Engineer: The target is an FDX-ACB domain-containing protein from Candidatus Nomurabacteria, and the binder is an 83-residue minibinder.

Target sequence: MNSENKKFKMWSLFPFITRDVAVWVPEGVLSSEVLKIIKENAGNLVIRGPELFDEFKKDGQISYAFRLVFQSFERTLTDEEINVIMTKITNKIKDKNGWQVR

Starting design: MVEILKLKKEYDEQYDTNWADAVIRFKGKTFLVLAAYYEDENGEIQLQMAYKEAGDSGPWKNADLIETEDIEEVKEKLKERLQ

Co-folded model of the target and the binder:
């Protein structure tokens, strides 16, 4: 029992990787709409987030910024593989009419 | 020399992980800090830390790969506050 819990807690041996993504959307788009797309495409390596950390309006648009934390409990992650995940996320965002990656 | 301006702690039950989000002032600059931490068998705080200067649009930096006197000073101050 306790040794199995210690094995799960050994995740701390592998560095986490933090990434931010920010999106311009038309006024009226809720942050939850953007969050859903990010969450659906971030995959299983996300251990924290997406979490909204900034929001502001400019020129009739809203900027939402989200933070994700990635970590594996079995190996050290590379920036390259996380960049692939982030590109997938940003491509899905770009598919939405009137949305732009900031 | 390290001044902690904000500190928010959060426990994630799913991954049994303690998170700390901090805003610090150090050497005339303001930094955003994200730490994952736990209390070891001796009651001492152990942590991993990422940081970036506030307002920086660039990537987060991994403090665990760089061991400078400045980074160690920030880590020690955080450990004191998280204890």
């Amino acid at each position: 029992m306790n040794s199995e819990n210690k094995k799960f807690k050994m995740w701390s041996l592998f560095p986490f990787i933090t990434r931010d993504v920010a999106v311009w959307v038309p006024e009226g788009v809720l942050s939850s709409e953007v969050l859903k797309i990010i969450k659906e495409n971030a995959g299983n390596l996300v251990i924290r987030g997406p979490e909204l950390f900034d929001e502001f309006k400019k020129d009739g648009q809203i900027s939402y910024a989200f933070r994700l934390v990635f970590q594996s409990f079995e190996r050290t992650l590379t920036d390259e593989e996380i960049n692939v995940i982030m590109t997938k996320i940003t491509n899905k965002i770009k598919d939405k009419n009137g949305w732009q990656v900031r | 020399m390290v001044e902690i301006l904000k500190l928010k702690k959060e426990y994630d039950e799913q991954y049994d992980t303690n998170w700390a989000d901090a805003v610090i002032r150090f050497k005339g600059k303001t930094f955003l800090v994200l730490a994952a931490y736990y209390e070891d068998e001796n009651g001492e705080i152990q942590l991993q830390m990422a940081y970036k200067e506030a307002g920086d649009s660039g990537p987060w930096k991994n403090a665990d790969l760089i061991e400078t006197e400045d980074i160690e000073e920030v880590k020690e101050k955080l450990k004191e506050r998280l204890q």

How does it sit?

Analyst: The binder's strands face the target. Its W19, L34, A36, Q48 and A50 gather around target F16, and its W60 rests on target T18 and R67. Salt bridges link binder K8 to target E51, E10 and D21 to target R48, D16 to target K9, and K52 to target D20. All structures and binding changes here are computed, with no measurement to confirm them.

Engineer: Take E10->Y, D16->N and Q48->N. E10 and D16 make those salt bridges, while Q48 touches target F16 and hydrogen-bonds to the target's S12 backbone. Is binding likely to be reinforced?

Analyst: No, it is predicted to stay about level, so the start remains the parent, our best design so far. Y10 hydrogen-bonds to target R48, N16 touches target M10, and N48 meets target W11 and F16. These contacts may offset the lost salt bridges.

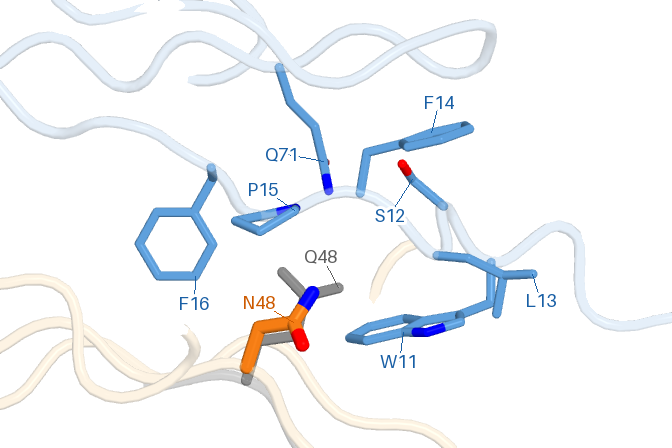
Q48->N near target W11, S12 and F16, with the old side chain gray, the new one orange and target residues blue. Here and below, any dashes link polar atoms that lie close in one sampled model; a bond that most other predictions lack is treated as absent in the text.

Engineer: D16->S and K52->F replace the partners of target K9 and D20. Does affinity rise or fall?

Analyst: It falls in the prediction. The binder shifts, S16 finds no steady partner, and F52 lies against target R67. That contact apparently cannot repay the lost charge pairs and loosened packing on target T18.

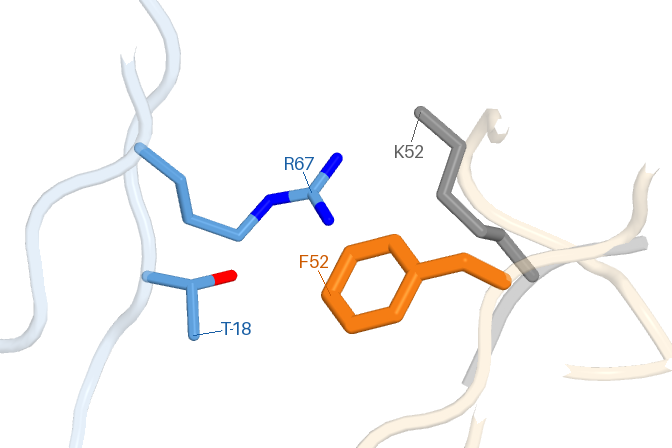
K52->F near target T18 and R67, with the old binder laid onto the new pose.

Engineer: T17 has no steady contact, and A50 touches target F16. Claim: with T17->I and A50->S, the design binds about as well as the parent. True or false?

Analyst: False; it is predicted to bind better and becomes the parent. I17 reaches target F73, while S50 keeps its contact and adds a hydrogen bond to target T18. Either the hydrophobic packing or the hydroxyl could be responsible.

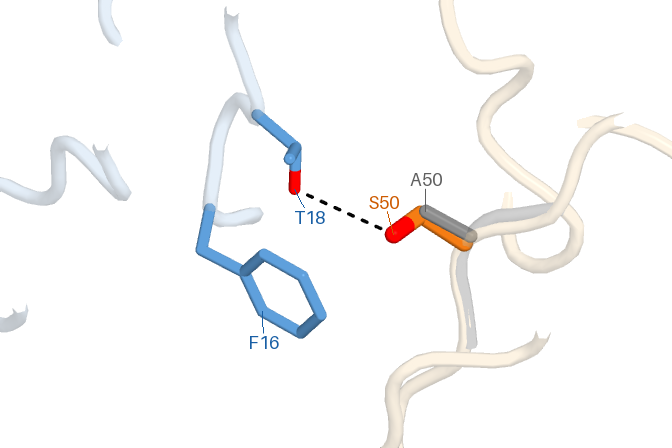
A50->S beside target F16 and T18.

Engineer: D12 grazes target I47. True or false: D12->S costs some binding.

Analyst: False; predicted binding improves, and this mutation is carried forward too. S12 has no steady contact, but binder D16 regains its salt bridge to target K9. Removing a charge beside a hydrophobic side chain may help.

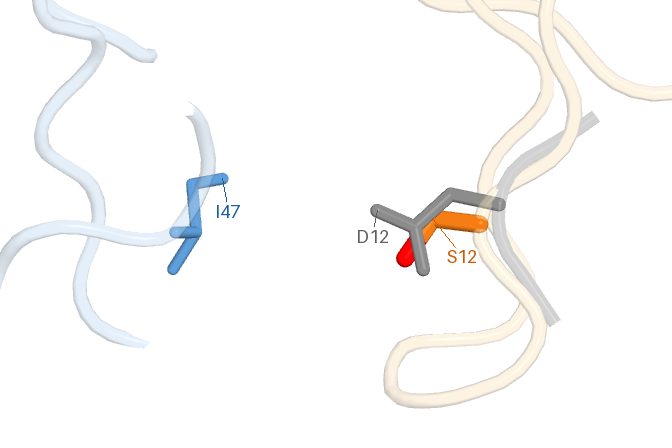
D12->S near target I47.

Engineer: In this parent, Q48 touches target F16 and hydrogen-bonds to the target backbone at W11, S12, F14 and F16. Would Q48->N alone strengthen the interaction?

Analyst: No, it is likely left as is, so the parent stands. The shorter amide keeps the bond to target S12 and sits against that residue and F16, which seems sufficient.

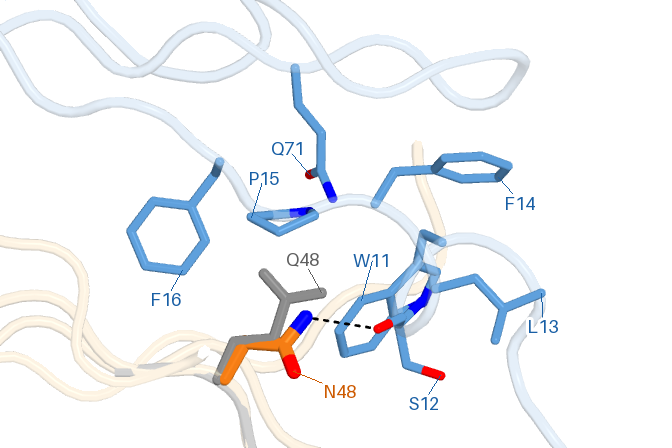
Q48->N beside the target stretch from W11 to F16.

Engineer: Y37 brushes target W11, and E41 brushes target K6 and K7. Do Y37->I and E41->Y gain or lose affinity?

Analyst: They lose a great deal in the model. I37 has no steady contact, and Y41 settles on target W11. The pose shifts and binder D16 and I17 lose their hold on that tryptophan, a plausible cause.

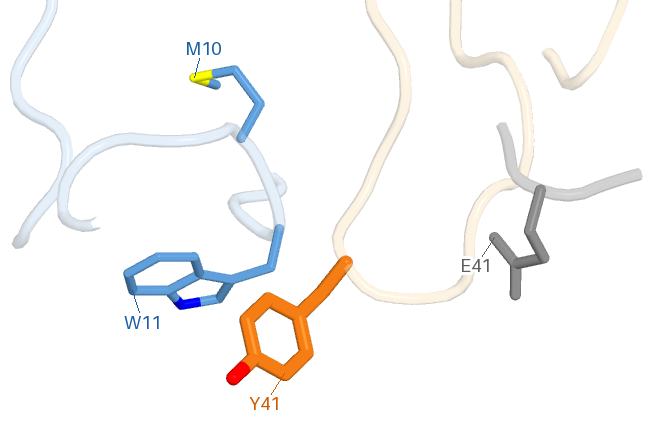
E41->Y near target M10 and W11, with the old binder laid onto the new pose.

Engineer: E39 lightly touches target K6 and K7, and S50 contacts target F16 and T18. Is it true that E39->T with S50->Y binds about like the parent?

Analyst: No, it is predicted to bind far worse. T39 skims target K7. Y50 lies on target F16 and T18, trading the T18 hydrogen bond for one to the F16 backbone. The ring may be too bulky, though the lost acid could also matter.

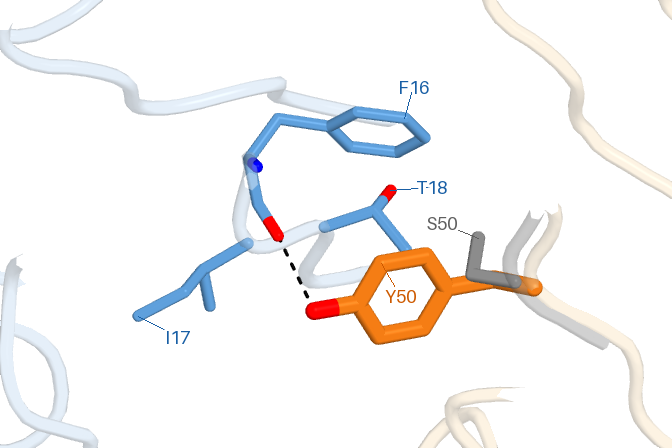
S50->Y beside target F16 and T18.

Engineer: A63 sits in a loop without a steady target contact. True or false: A63->G sacrifices binding.

Analyst: True, with a large predicted loss. G63 has no partner either, and contacts elsewhere come and go without explaining the drop. Glycine might make the loop too flexible.

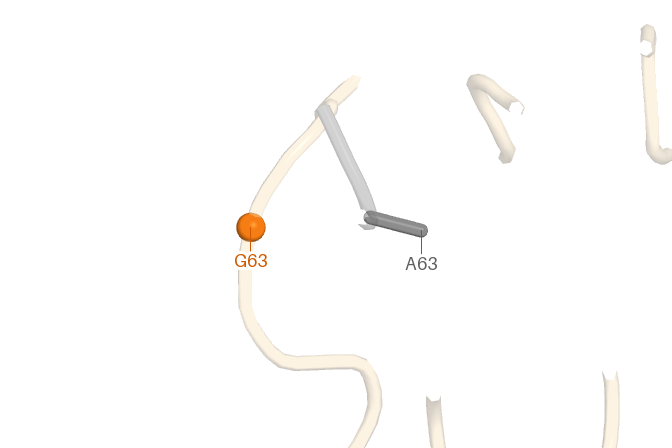
A63->G, with no target residue close enough to be drawn.

Engineer: Y37 only grazes target W11. Is Y37->A likely to reinforce the interaction?

Analyst: No, likely undermine it. A37 has no steady contact, binder D16 loses its bonds to target K9 and W11, and binder Y38 leaves target F8. The tyrosine probably helps position those residues.

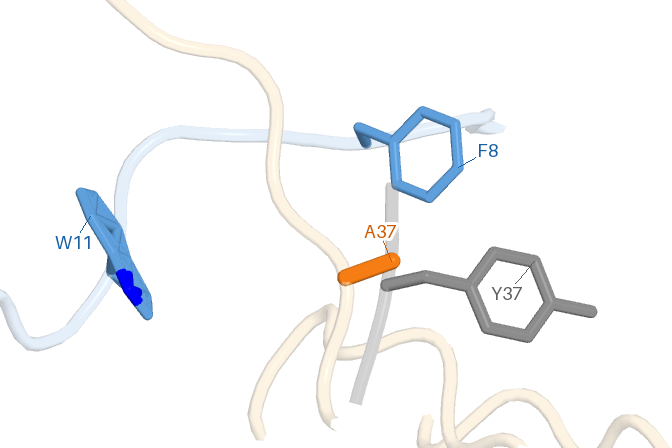
Y37->A near target F8 and W11.

Engineer: L32 just reaches target R67. Which way does L32->I move affinity?

Analyst: Down, by the prediction. I32 makes the same faint contact, yet binder D16 and I17 lose interactions with target K9 and W11. Branching nearer the backbone may disturb the sheet, but the local contacts offer no explanation.

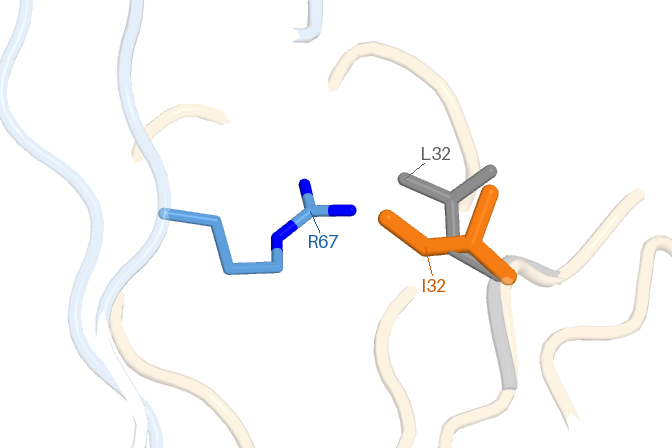
L32->I near target R67.

Engineer: Y15 rests on target I47 and F73, and D40 brushes target K6 and K7. Claim: Y15->W with D40->G matches the parent.

Analyst: False; modelled binding is weaker. W15 keeps the packing and hydrogen-bonds to the target's I47 backbone, while G40 loses touch. Binder S50 and K52 give up their bonds to target T18 and D20, perhaps outweighing the addition.

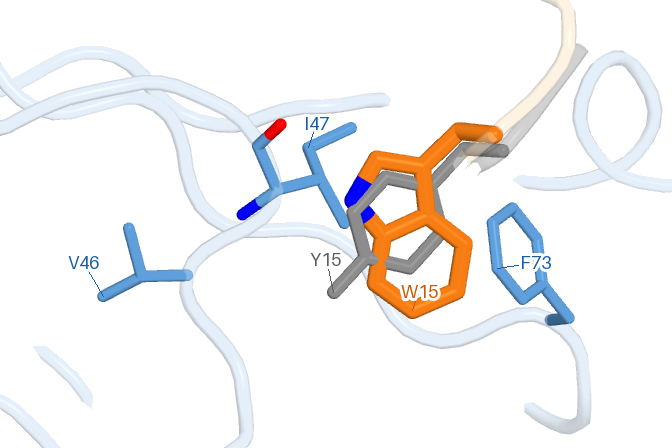
Y15->W beside target V46, I47 and F73.

Engineer: A36 touches target W11 and F16, Y37 grazes W11, and Q48 bonds to that loop's backbone. Would A36->W, Y37->V and Q48->V cost binding?

Analyst: Yes, heavily, as computed. W36 and V48 both press on target W11 and F16, W36 also reaches target Q71, and V37 loses contact. Valine's side chain cannot hydrogen-bond, and tryptophan may crowd the site, but the effects cannot be separated.

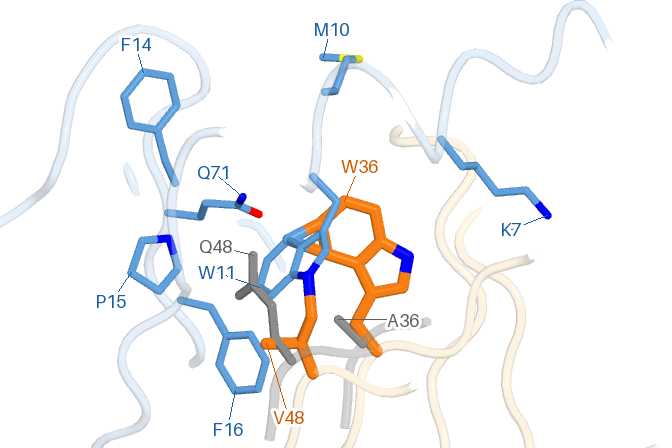
Q48->V and A36->W around target W11, F16 and Q71.

Engineer: K8 pairs with target E51 but lies near the like charge of target R48. W60 covers target T18, D20 and R67, hydrogen-bonding to D20. Are K8->Y and W60->S likely to strengthen binding?

Analyst: No, a severe weakening is predicted. The pose moves, Y8 has no steady partner, and S60 only skims target R67. Losing the broad indole ring is a likely contributor.

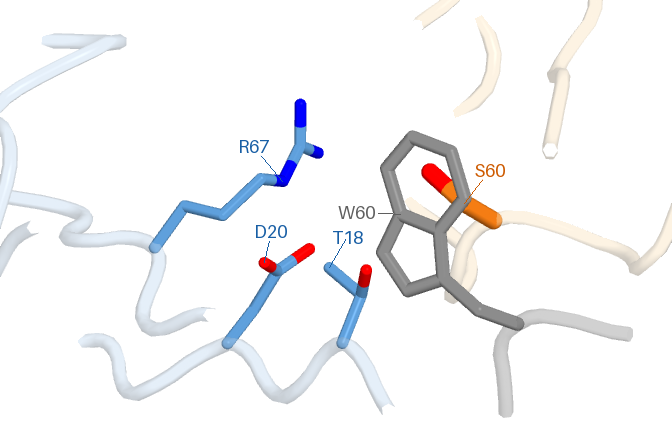
W60->S near target T18, D20 and R67.

Engineer: E13 has no steady contact, D21 pairs with target R48, and W60 covers that same patch. Do E13->D, D21->L and W60->R gain or lose affinity?

Analyst: The predicted loss is large. D13 stays unengaged, L21 hardly meets target R48, and R60 hardly meets target T18. Removing a salt bridge and the ring together probably explains it.

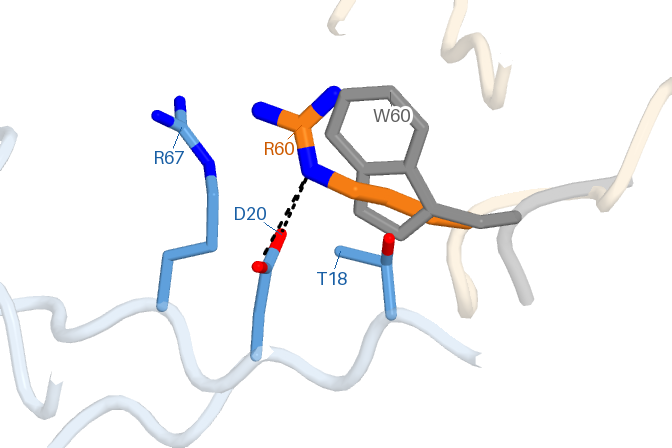
W60->R near target T18, D20 and R67.

Engineer: I17 now rests on target W11, and S50 hydrogen-bonds to target T18. True or false: I17->M with S50->A binds about equally to the parent.

Analyst: False; it is expected to bind far worse. M17 turns to target I47 and F73, and A50 keeps only target F16. Binder D16 and Q48 also lose their bonds to the target's W11 backbone, so both regions may suffer.

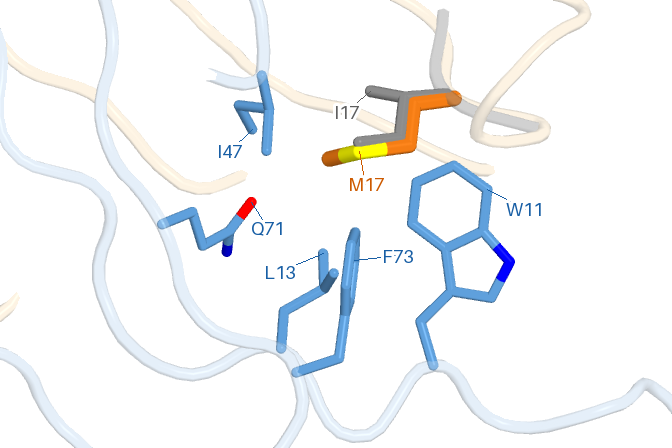
I17->M among target W11, I47 and F73.

Engineer: Q48 bonds to the target's loop backbone, K52 pairs with target D20, and I66 has no steady contact. True or false: Q48->N, K52->T and I66->N cost binding.

Analyst: False; predicted binding rises, making this the parent. N48 holds target S12 and F16, while T52 and N66 have no steady partners. Binder P59 now meets target R19, and binder D64 and L65 meet target P15. Since Q48->N alone changes little, the other mutations or their combination may reseat this loop.

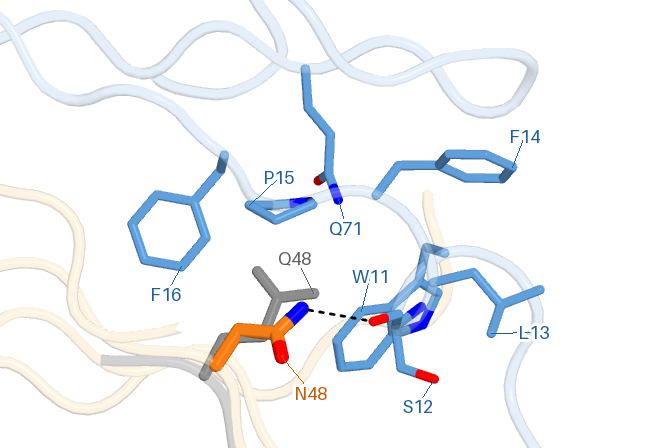
Q48->N near target S12, P15 and F16.

Engineer: W19 lies against target F16, I47, R48 and V69. Does W19->V reinforce the interaction?

Analyst: No, it is predicted to undermine it badly, and the model cannot place the binder with confidence. Valine is probably too small to span this largely hydrophobic patch.

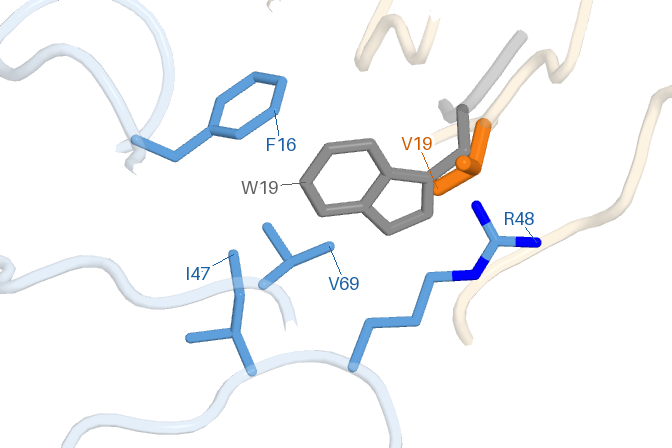
W19->V near target F16, I47, R48 and V69.

Engineer: Y38 lies along target K7, F8, K9, W11 and S12, and E39 touches target K6. Is affinity gained or lost with Y38->R and E39->R?

Analyst: Lost, in the prediction. The binder shifts, R38 keeps only target W11, and R39 disengages. This lysine-rich stretch plausibly repels the added positive charge.

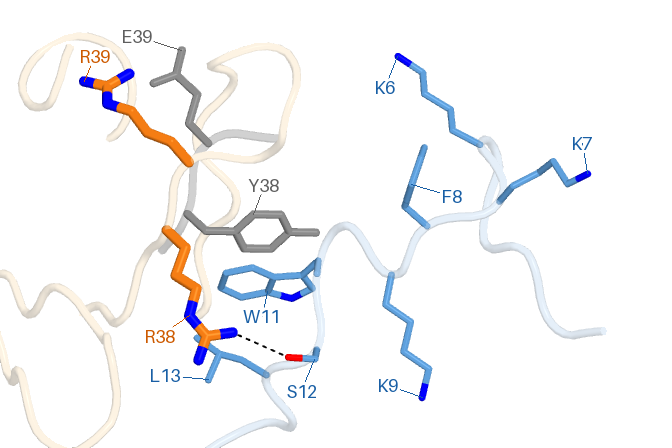
Y38->R and E39->R beside the target stretch from K6 to L13.

Engineer: I17 touches target W11, and E41 brushes target K6 and K7. Claim: I17->L with E41->F binds about like the parent.

Analyst: False; computed binding is weaker. L17 stays on target W11 and F41 finds target F8, but binder E39 leaves target K6 and binder D16 loses its backbone bond to target W11. The added packing seems not to compensate.

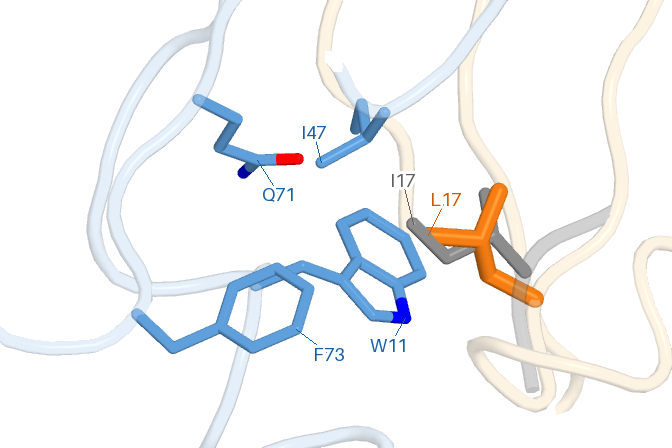
I17->L near target W11, I47 and F73.

Engineer: Which design is best overall?

Analyst: The one carrying D12->S, T17->I, Q48->N, A50->S, K52->T and I66->N. It is predicted to bind far better than the start, with a confidently modelled interface.

Final design: MVEILKLKKEYSEQYDINWADAVIRFKGKTFLVLAAYYEDENGEIQLNMSYTEAGDSGPWKNADLNETEDIEEVKEKLKERLQ

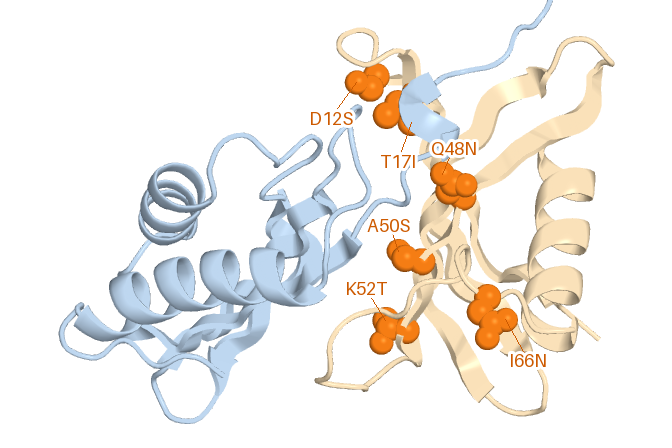
The final complex, with the target pale blue, the binder pale orange and side chains that differ from the start as orange spheres.

Engineer: What does this target want from a binder?

Analyst: The predictions favor large aromatics on the binder: W19 against target F16, I47 and V69, W60 over target T18, D20 and R67, and Y38 along the lysine-rich stretch. Around target F16 they favor small residues at binder positions 36 and 50, with serine reaching target T18, and an amide at 48 for the target backbone. They also favor binder I17 against target W11, serine over aspartate at 12, and acids facing target K9 and R48. Many of these preferences rest on combined mutations.

They argue against shrinking the tryptophans, crowding target F16, or bringing positive charge to the target's lysines. Binder L32, Y37 and A63 also look worth keeping: despite little or no target contact, each single replacement weakens predicted binding.